The target is a PIN domain-containing protein from a Flavobacteriales bacterium.

Target sequence: MKLLLDTHVLLWFQAGDQALPKAAEQAIRSEANEAFVSMVSFWEIGLKHSIGKLPLRKPLDVFLSTITEAAFQILPLDIPHIVASSALPLHHRDPFDRMLIGQAKHEGMHLITVDAQFRAYDVPLIGL

Starting antibody Fv, numbered sequentially along each chain: VH: QVQLVESGPGLVQPSQSLSITCTVSGFSHTYYADHWVRQSPGKGLEWLGVIFWNDSKRYNAAFISRLSITKDNSKSQVFFKMNSLQPNDTAVYYCDRQDVINDESTYWGQGTLVTVSA VL: DVLMTQSPLSLPVSLGDQASISCRSSQTFPEILAWLALEWYLQKPGQSPKLLIYKLSNRAYGVPDRFSGSGSGTDFTLKISRVEAEDLGVYYCFQSLKFPLTFGGGTKLEIK

Predicted starting complex, target first:
């Protein structure tokens, strides 16, 4: 399966956080699956850092490089992702979440998340 | 379920220090921020400061000279200390834990009333 | 510091009325950032504040769709399409973009 991690799951997986559900962790670690991280998640991290909501002990570029050096594939943002996101029903208005959902739908990916808000969308979910 | 409980002295004499302990249970996330907020009839809700999971801290400039926030992760506790209390520091004091990624995930204690004698 | 000014301070209503609560910031938030930082809380008597709206217009889990948040620049609004008894209490806006973080002064929603 092709898996797309939401930002929360990415950070938990990188930290070895036990809050990450075992099913989600096992799916990410499985050699049968391809785990993707979106450039949208990097943007969300950078924005939260810039407004003081995510303080880092390292420079932002160093922190993000640690993620890019992991075994994840990086999913760039492309015009079809934007089109898919703009066509989503307005269940909520988080543009980062909506972009991840649009990307997952367009690329045929399972979205790894623990956020129940994602259940409102027609996209396969792991972690709930 | 996530639960936050403030434990404080109730009554404080003028010019003395206030110490409040916030005990957290049922929370296992790595990326969090623990905020301190007080509520008084004259000033409403006032944000006092925050300590993050990595010990980064920010204090409200109005309180920075007399405020210290620390924590003990082994006990799941956050400590609030404020010096030189005066009667206008009488308020209900809250701790509030927020997940720094999921803004929807915020958890408040029930608050503890601190009265500074007139 | 960013001062958050709410109006009205008291909003008497009949059950079933539409209610509108205003919050104005003393500084303009860039539009791209304001949606991240503006929250609304409801405090019922004897309780702690509870998150109602986050990121300007997103309802917290379990919050009914009769609640909606909007705004831009310095002007933000919480609307309740049909007030129910469980909606009574004090509403606070909150900005988390600039330190120190600041609350509005509160709006008490109460029965006429």

Every structure here, and every gain, loss or lack of change, is a computational estimate rather than a measurement.

## Design 1: CDR-H2

VH N54G + S56L is predicted to bind far worse, so the starting Fv remains the baseline. VH Asn54 hydrogen-bonds to the backbone of target Pro55 and lies against target Arg57, while VH Ser56 rests on that proline. The mutant cannot be placed reliably. Glycine removes a hydrogen-bonding side chain and leucine adds bulk, and either could unsettle the fit to this target loop.

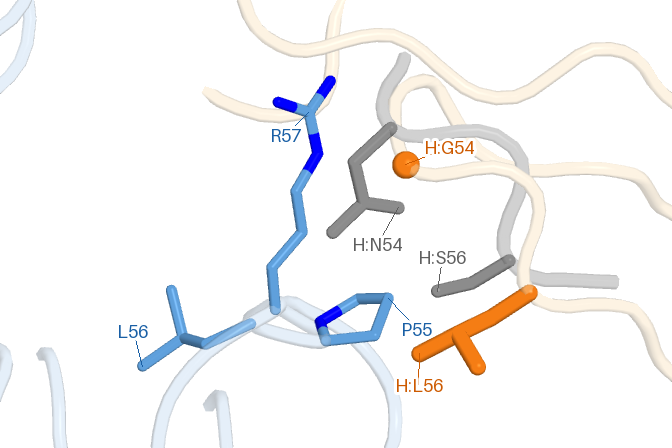
VH N54G + S56L beside target Pro55, Leu56 and Arg57, with old side chains gray, new ones orange and target residues blue. Here and below, any dashes link polar atoms that lie close in one sampled model; the text follows the consensus of the predictions, so the two can differ.

## Design 2: CDR-H3 and CDR-L1

VH I101V + VL W35Y is predicted to bind better and becomes the baseline. VH Val101 keeps isoleucine's contacts with target His8 and Leu11, trades Leu54 for Trp12, and adds a backbone hydrogen bond to His8. The shorter side chain may let CDR-H3 settle closer to this helix. VL Tyr35 covers target Arg93, Asp94 and Pro95, where tryptophan covered Pro95 and Phe96. Neither mutation's contribution is isolated.

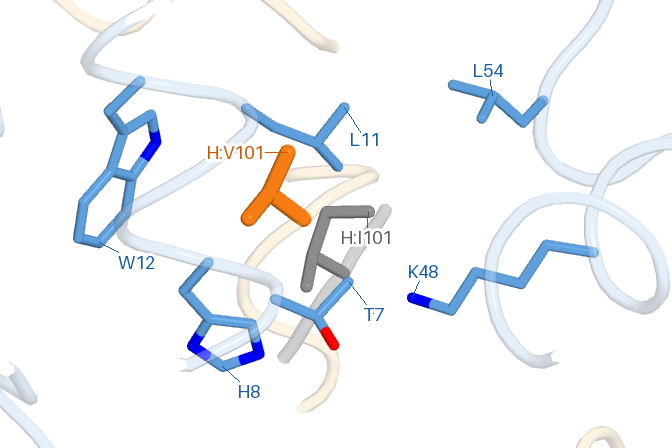
VH I101V with target His8, Leu11, Trp12 and Leu54.

## Design 3: CDR-H2 and CDR-L1

With VH F52L + VL I32F, the modelled interaction gets much weaker. In the baseline, VH Phe52 lies against target Pro55, and VL Ile32 against target Pro95 and Phe96. The mutant has no dependable binding mode. Aromatic rings stack well on proline, so leucine may be a poor substitute, or the new phenylalanine may crowd the VL contact.

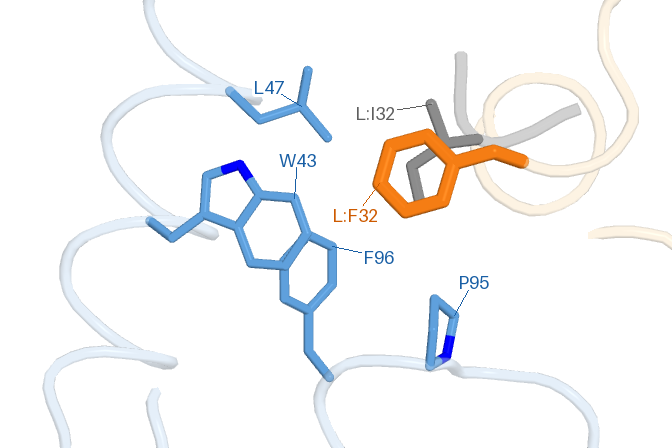
VL I32F near target Trp43, Leu47, Pro95 and Phe96.

## Design 4: CDR-H2 and CDR-H3

VH N54Y + V100L is computed to be strongly unfavorable. It replaces the asparagine that holds target Pro55 and Arg57, along with a valine that touches target Leu54 and bonds through its backbone to Lys48. Both replacements are larger, and the complex becomes too uncertain to read. Together with Design 1, this suggests that VH Asn54 matters, although it never changes alone.

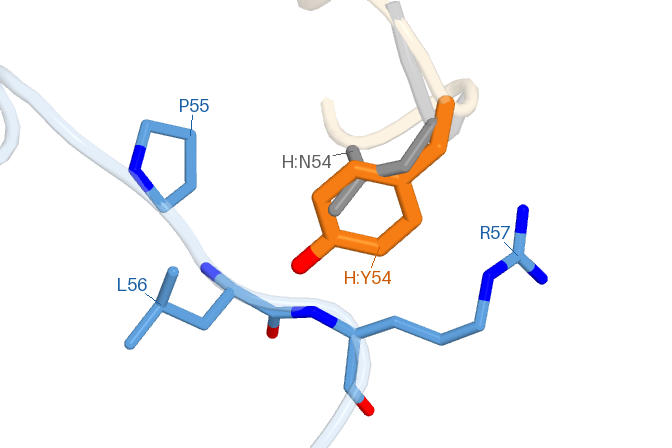
VH N54Y beside target Pro55, Leu56 and Arg57.

## Design 5: CDR-H2 and CDR-L3

VH D55M + VL S96N is predicted to be tolerated, without displacing the baseline. VH residue 55 only grazes target Arg57 as either aspartate or methionine. VL Asn96 preserves serine's hydrogen bond to target Lys53 and adds one through its backbone. Either small polar residue appears adequate here.

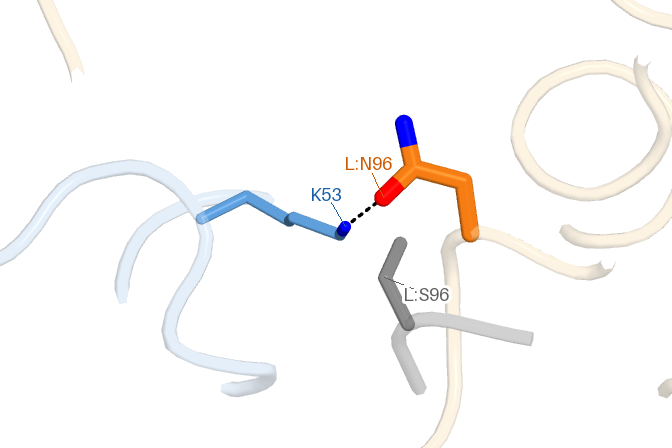
VL S96N with target Lys53.

## Design 6: CDR-H2

VH W53Y + S56E is predicted to be advantageous, and both mutations carry forward. VH Trp53 lay against target Leu54 and Pro55; tyrosine lies against Pro55 and Arg57 and hydrogen-bonds to the Pro55 backbone. VH Asn54 shifts its own bond to the backbone of target Leu56. VH Glu56 makes only glancing contact where serine rested on the proline. Tyrosine's pairing of a ring with a hydroxyl plausibly suits this loop's exposed backbone, though the glutamate may also contribute.

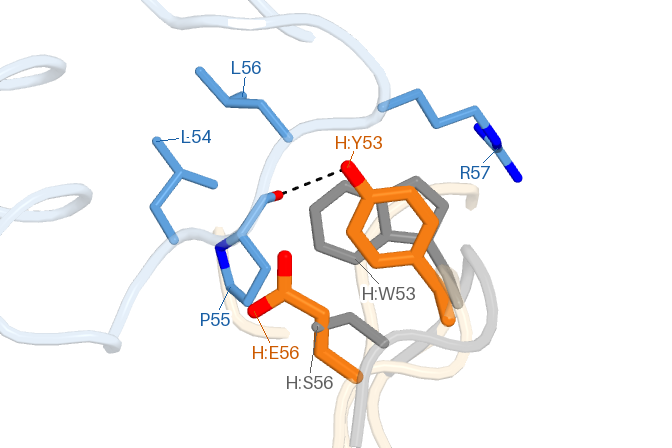
VH W53Y + S56E along target Leu54, Pro55, Leu56 and Arg57.

## Design 7: CDR-H3 and CDR-L1

Predicted binding is essentially unchanged by VH D99S + VL Y35F, and the baseline stays. VH residue 99 has no lasting target contact in either form. Without the hydroxyl, VL residue 35 loses target Arg93 but still covers Asp94, Pro95 and Phe96, suggesting that the ring does most of the work.

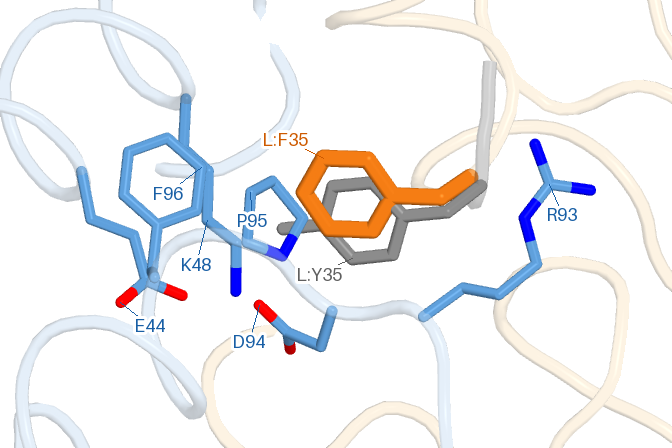
VL Y35F with target Arg93, Asp94, Pro95 and Phe96.

## Design 8: CDR-H1 and CDR-H3

VH H29S + T106N is predicted to bind worse. VH Ser29 exchanges histidine's contact with target Ala19 for a hydrogen bond to Trp12, while VH residue 106 has no steady partner before or after. Elsewhere, VH Ser28 loses its bond to target Gln18 and VL Leu36 loses contact with Lys48. These losses may outweigh the new bond, but cannot be assigned to either mutation.

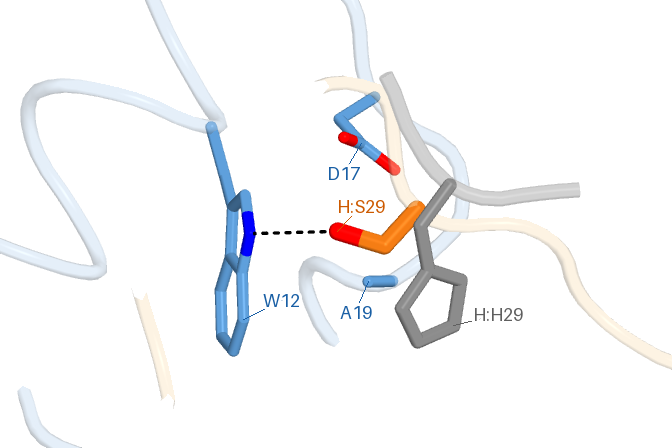
VH H29S near target Trp12, Asp17 and Ala19.

## Design 9: CDR-H1 and CDR-H3

The modelled interaction gets stronger with VH Y31L + D99S, making this the new baseline. VH Leu31 keeps tyrosine's contacts with target Leu11 and Ala15 and adds a backbone hydrogen bond to Asp17, although VH Thr30 loses its side-chain bond to that aspartate. Leucine may fit this nonpolar patch more comfortably. VH Ser99 again makes no steady contact and brought no net gain in Design 7, which points toward Y31L without isolating it.

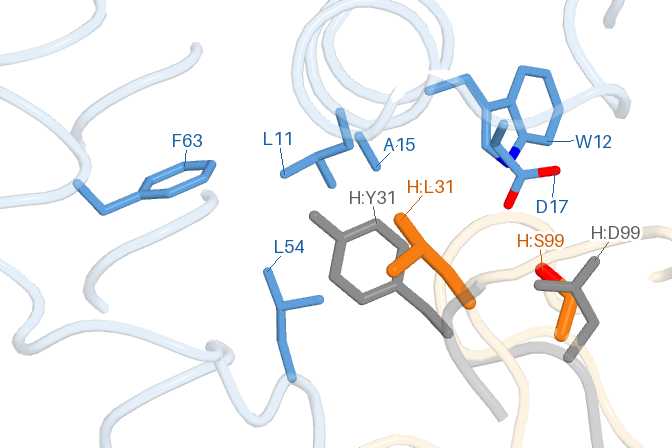
VH Y31L + D99S with target Leu11, Trp12, Ala15 and Asp17.

## Design 10: CDR-H1 and CDR-L1

VH H29S + VL Y35F is computed to be neutral and is not adopted. VH Ser29 gives up histidine's contact with target Ala19 and this time hydrogen-bonds to Asp17, as does VH Thr30. The backbones of VH Val100 and Val101 gain bonds to target Lys48. Against that, VH Leu31 loses its Leu11 contact and Asp17 bond, and VL Phe35 again lets go of target Arg93. The changes appear to cancel.

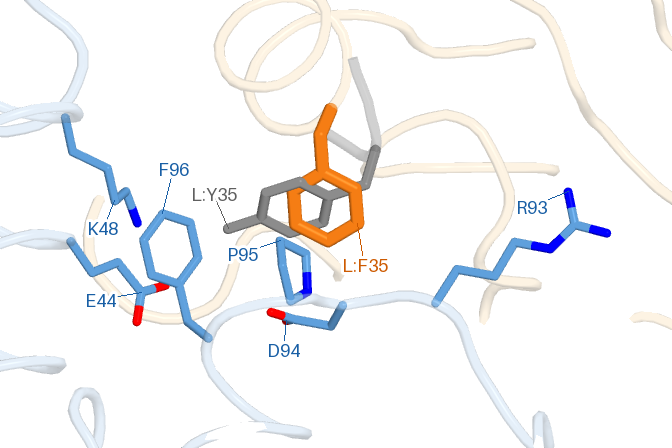
VL Y35F beside target Arg93, Asp94, Pro95 and Phe96.

## Design 11: CDR-H2 and CDR-L2

VH E56L + VL N58Q is predicted to be damaging. Locally, both residues gain: VH Leu56 lies along target Pro55, Leu56 and Arg57, where glutamate made little contact, and VL Gln58 hydrogen-bonds to target Gln117, which asparagine only touched. However, VH Tyr53 loses its hold on target Pro55 and Arg57. Leucine may be displacing a more valuable neighbor. It was also present in Design 1, again with a second mutation.

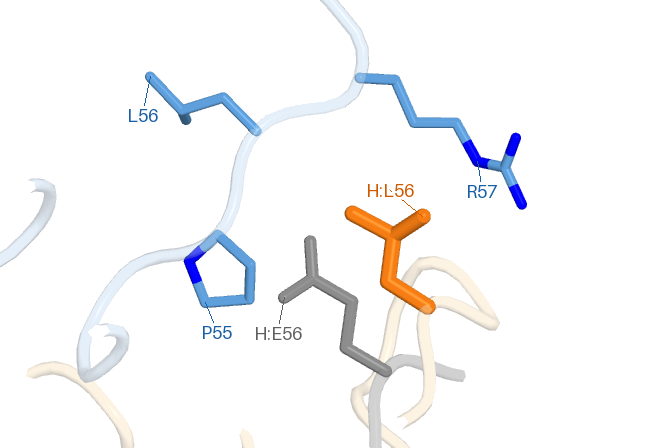
VH E56L along target Pro55, Leu56 and Arg57.

## Design 12: CDR-H1 and CDR-H2

VH H29G + Y53T is predicted to bind much worse. VH Gly29 loses histidine's contact with target Ala19 and only brushes Asp17. VH Thr53 scarcely reaches target Arg57, giving up tyrosine's packing and its bond to the Pro55 backbone. Threonine has a hydroxyl but lacks the ring and the reach, which likely matters, though glycine's flexibility could add to the cost.

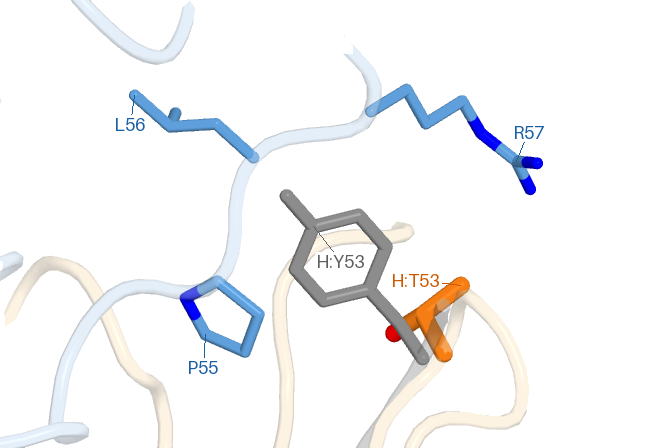
VH Y53T beside target Pro55, Leu56 and Arg57.

## Design 13: CDR-H1 and CDR-L1

VH T30V + VL Y35F leaves the modelled interaction about as strong, so the baseline holds. Like threonine, the similarly shaped VH Val30 rests against target Asp17 and bonds to it through the backbone, which needs no side-chain hydroxyl. VL Phe35 once more keeps its ring contacts apart from target Arg93.

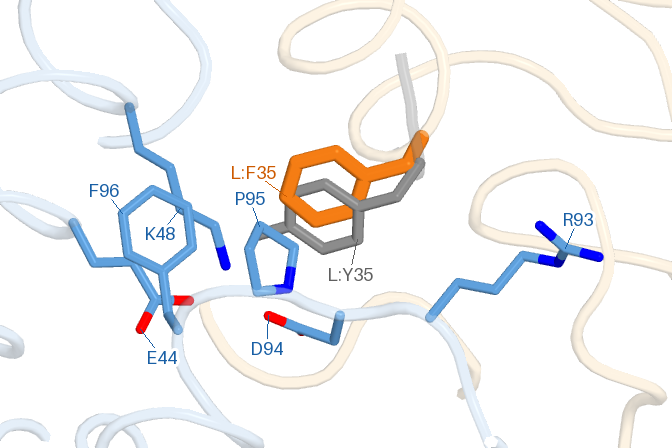
VL Y35F near target Arg93, Asp94, Pro95 and Phe96.

## Design 14: CDR-H1 and CDR-L3

VH H29S + VL L101H is computed to be favorable and is kept. VH Ser29 trades the target Ala19 contact for a hydrogen bond to Asp17, with the same main gains and losses around VH Thr30, Leu31, Val100 and Val101 as in Design 10. VL residue 101 has no steady target contact as leucine or histidine. The contacts do not readily explain the different outcome; an indirect effect of VL His101, or keeping VL Tyr35, could be responsible. H29S has now appeared in worse, neutral and better designs, so its value is uncertain.

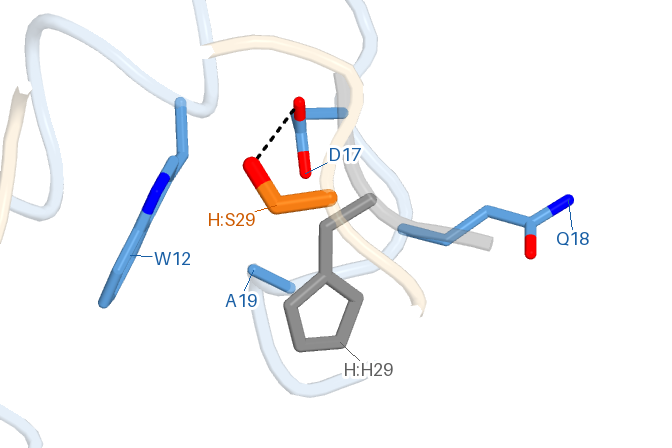
VH H29S with target Trp12, Asp17, Gln18 and Ala19.

## The resulting Fv

Design 14 is the best overall, with a confidently modelled interface, and is predicted to bind far better than the start. It carries VH H29S + Y31L + W53Y + S56E + D99S + I101V and VL W35Y + L101H.

Final sequence: VH: QVQLVESGPGLVQPSQSLSITCTVSGFSSTLYADHWVRQSPGKGLEWLGVIFYNDEKRYNAAFISRLSITKDNSKSQVFFKMNSLQPNDTAVYYCDRQSVVNDESTYWGQGTLVTVSA VL: DVLMTQSPLSLPVSLGDQASISCRSSQTFPEILAYLALEWYLQKPGQSPKLLIYKLSNRAYGVPDRFSGSGSGTDFTLKISRVEAEDLGVYYCFQSLKFPHTFGGGTKLEIK

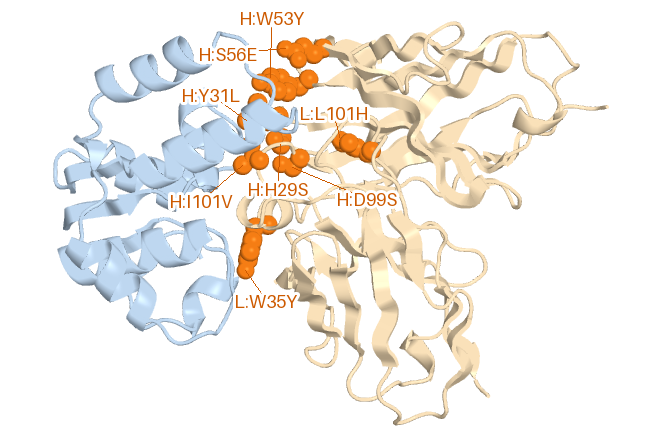
The whole final complex, with the target pale blue, the binder pale orange and side chains that differ from the start as orange spheres.

## What this target wants

Along the target loop from Pro55 to Arg57, the predictions favor aromatic rings and hydrogen bonds to the backbone, supplied by VH Phe52, Tyr53 and Asn54. Against the helix bearing target His8, Leu11, Trp12 and Ala15, they favor compact aliphatic residues, VH Val101 and Leu31. Small polar residues at VH 29 and 30 can engage target Asp17, although valine is tolerated at 30.

Across target Trp43, Leu47, Ile51, Pro95 and Phe96, the favored design uses VL Ile32, Leu33 and Leu36, with a ring at VL 35, where tyrosine and phenylalanine appear comparable. Its charges are complementary: VH Asp103 pairs with target Lys48, and VL Lys55 with target Glu44 and Asp94. Serine or asparagine at VL 96 serves target Lys53.

The predictions argue against removing the rings at VH 52 or 53, replacing VH Asn54, putting leucine at VH 56, or enlarging VH Val100 or VL Ile32. Each of these cautions comes from paired mutations, so the individual culprits remain inferences.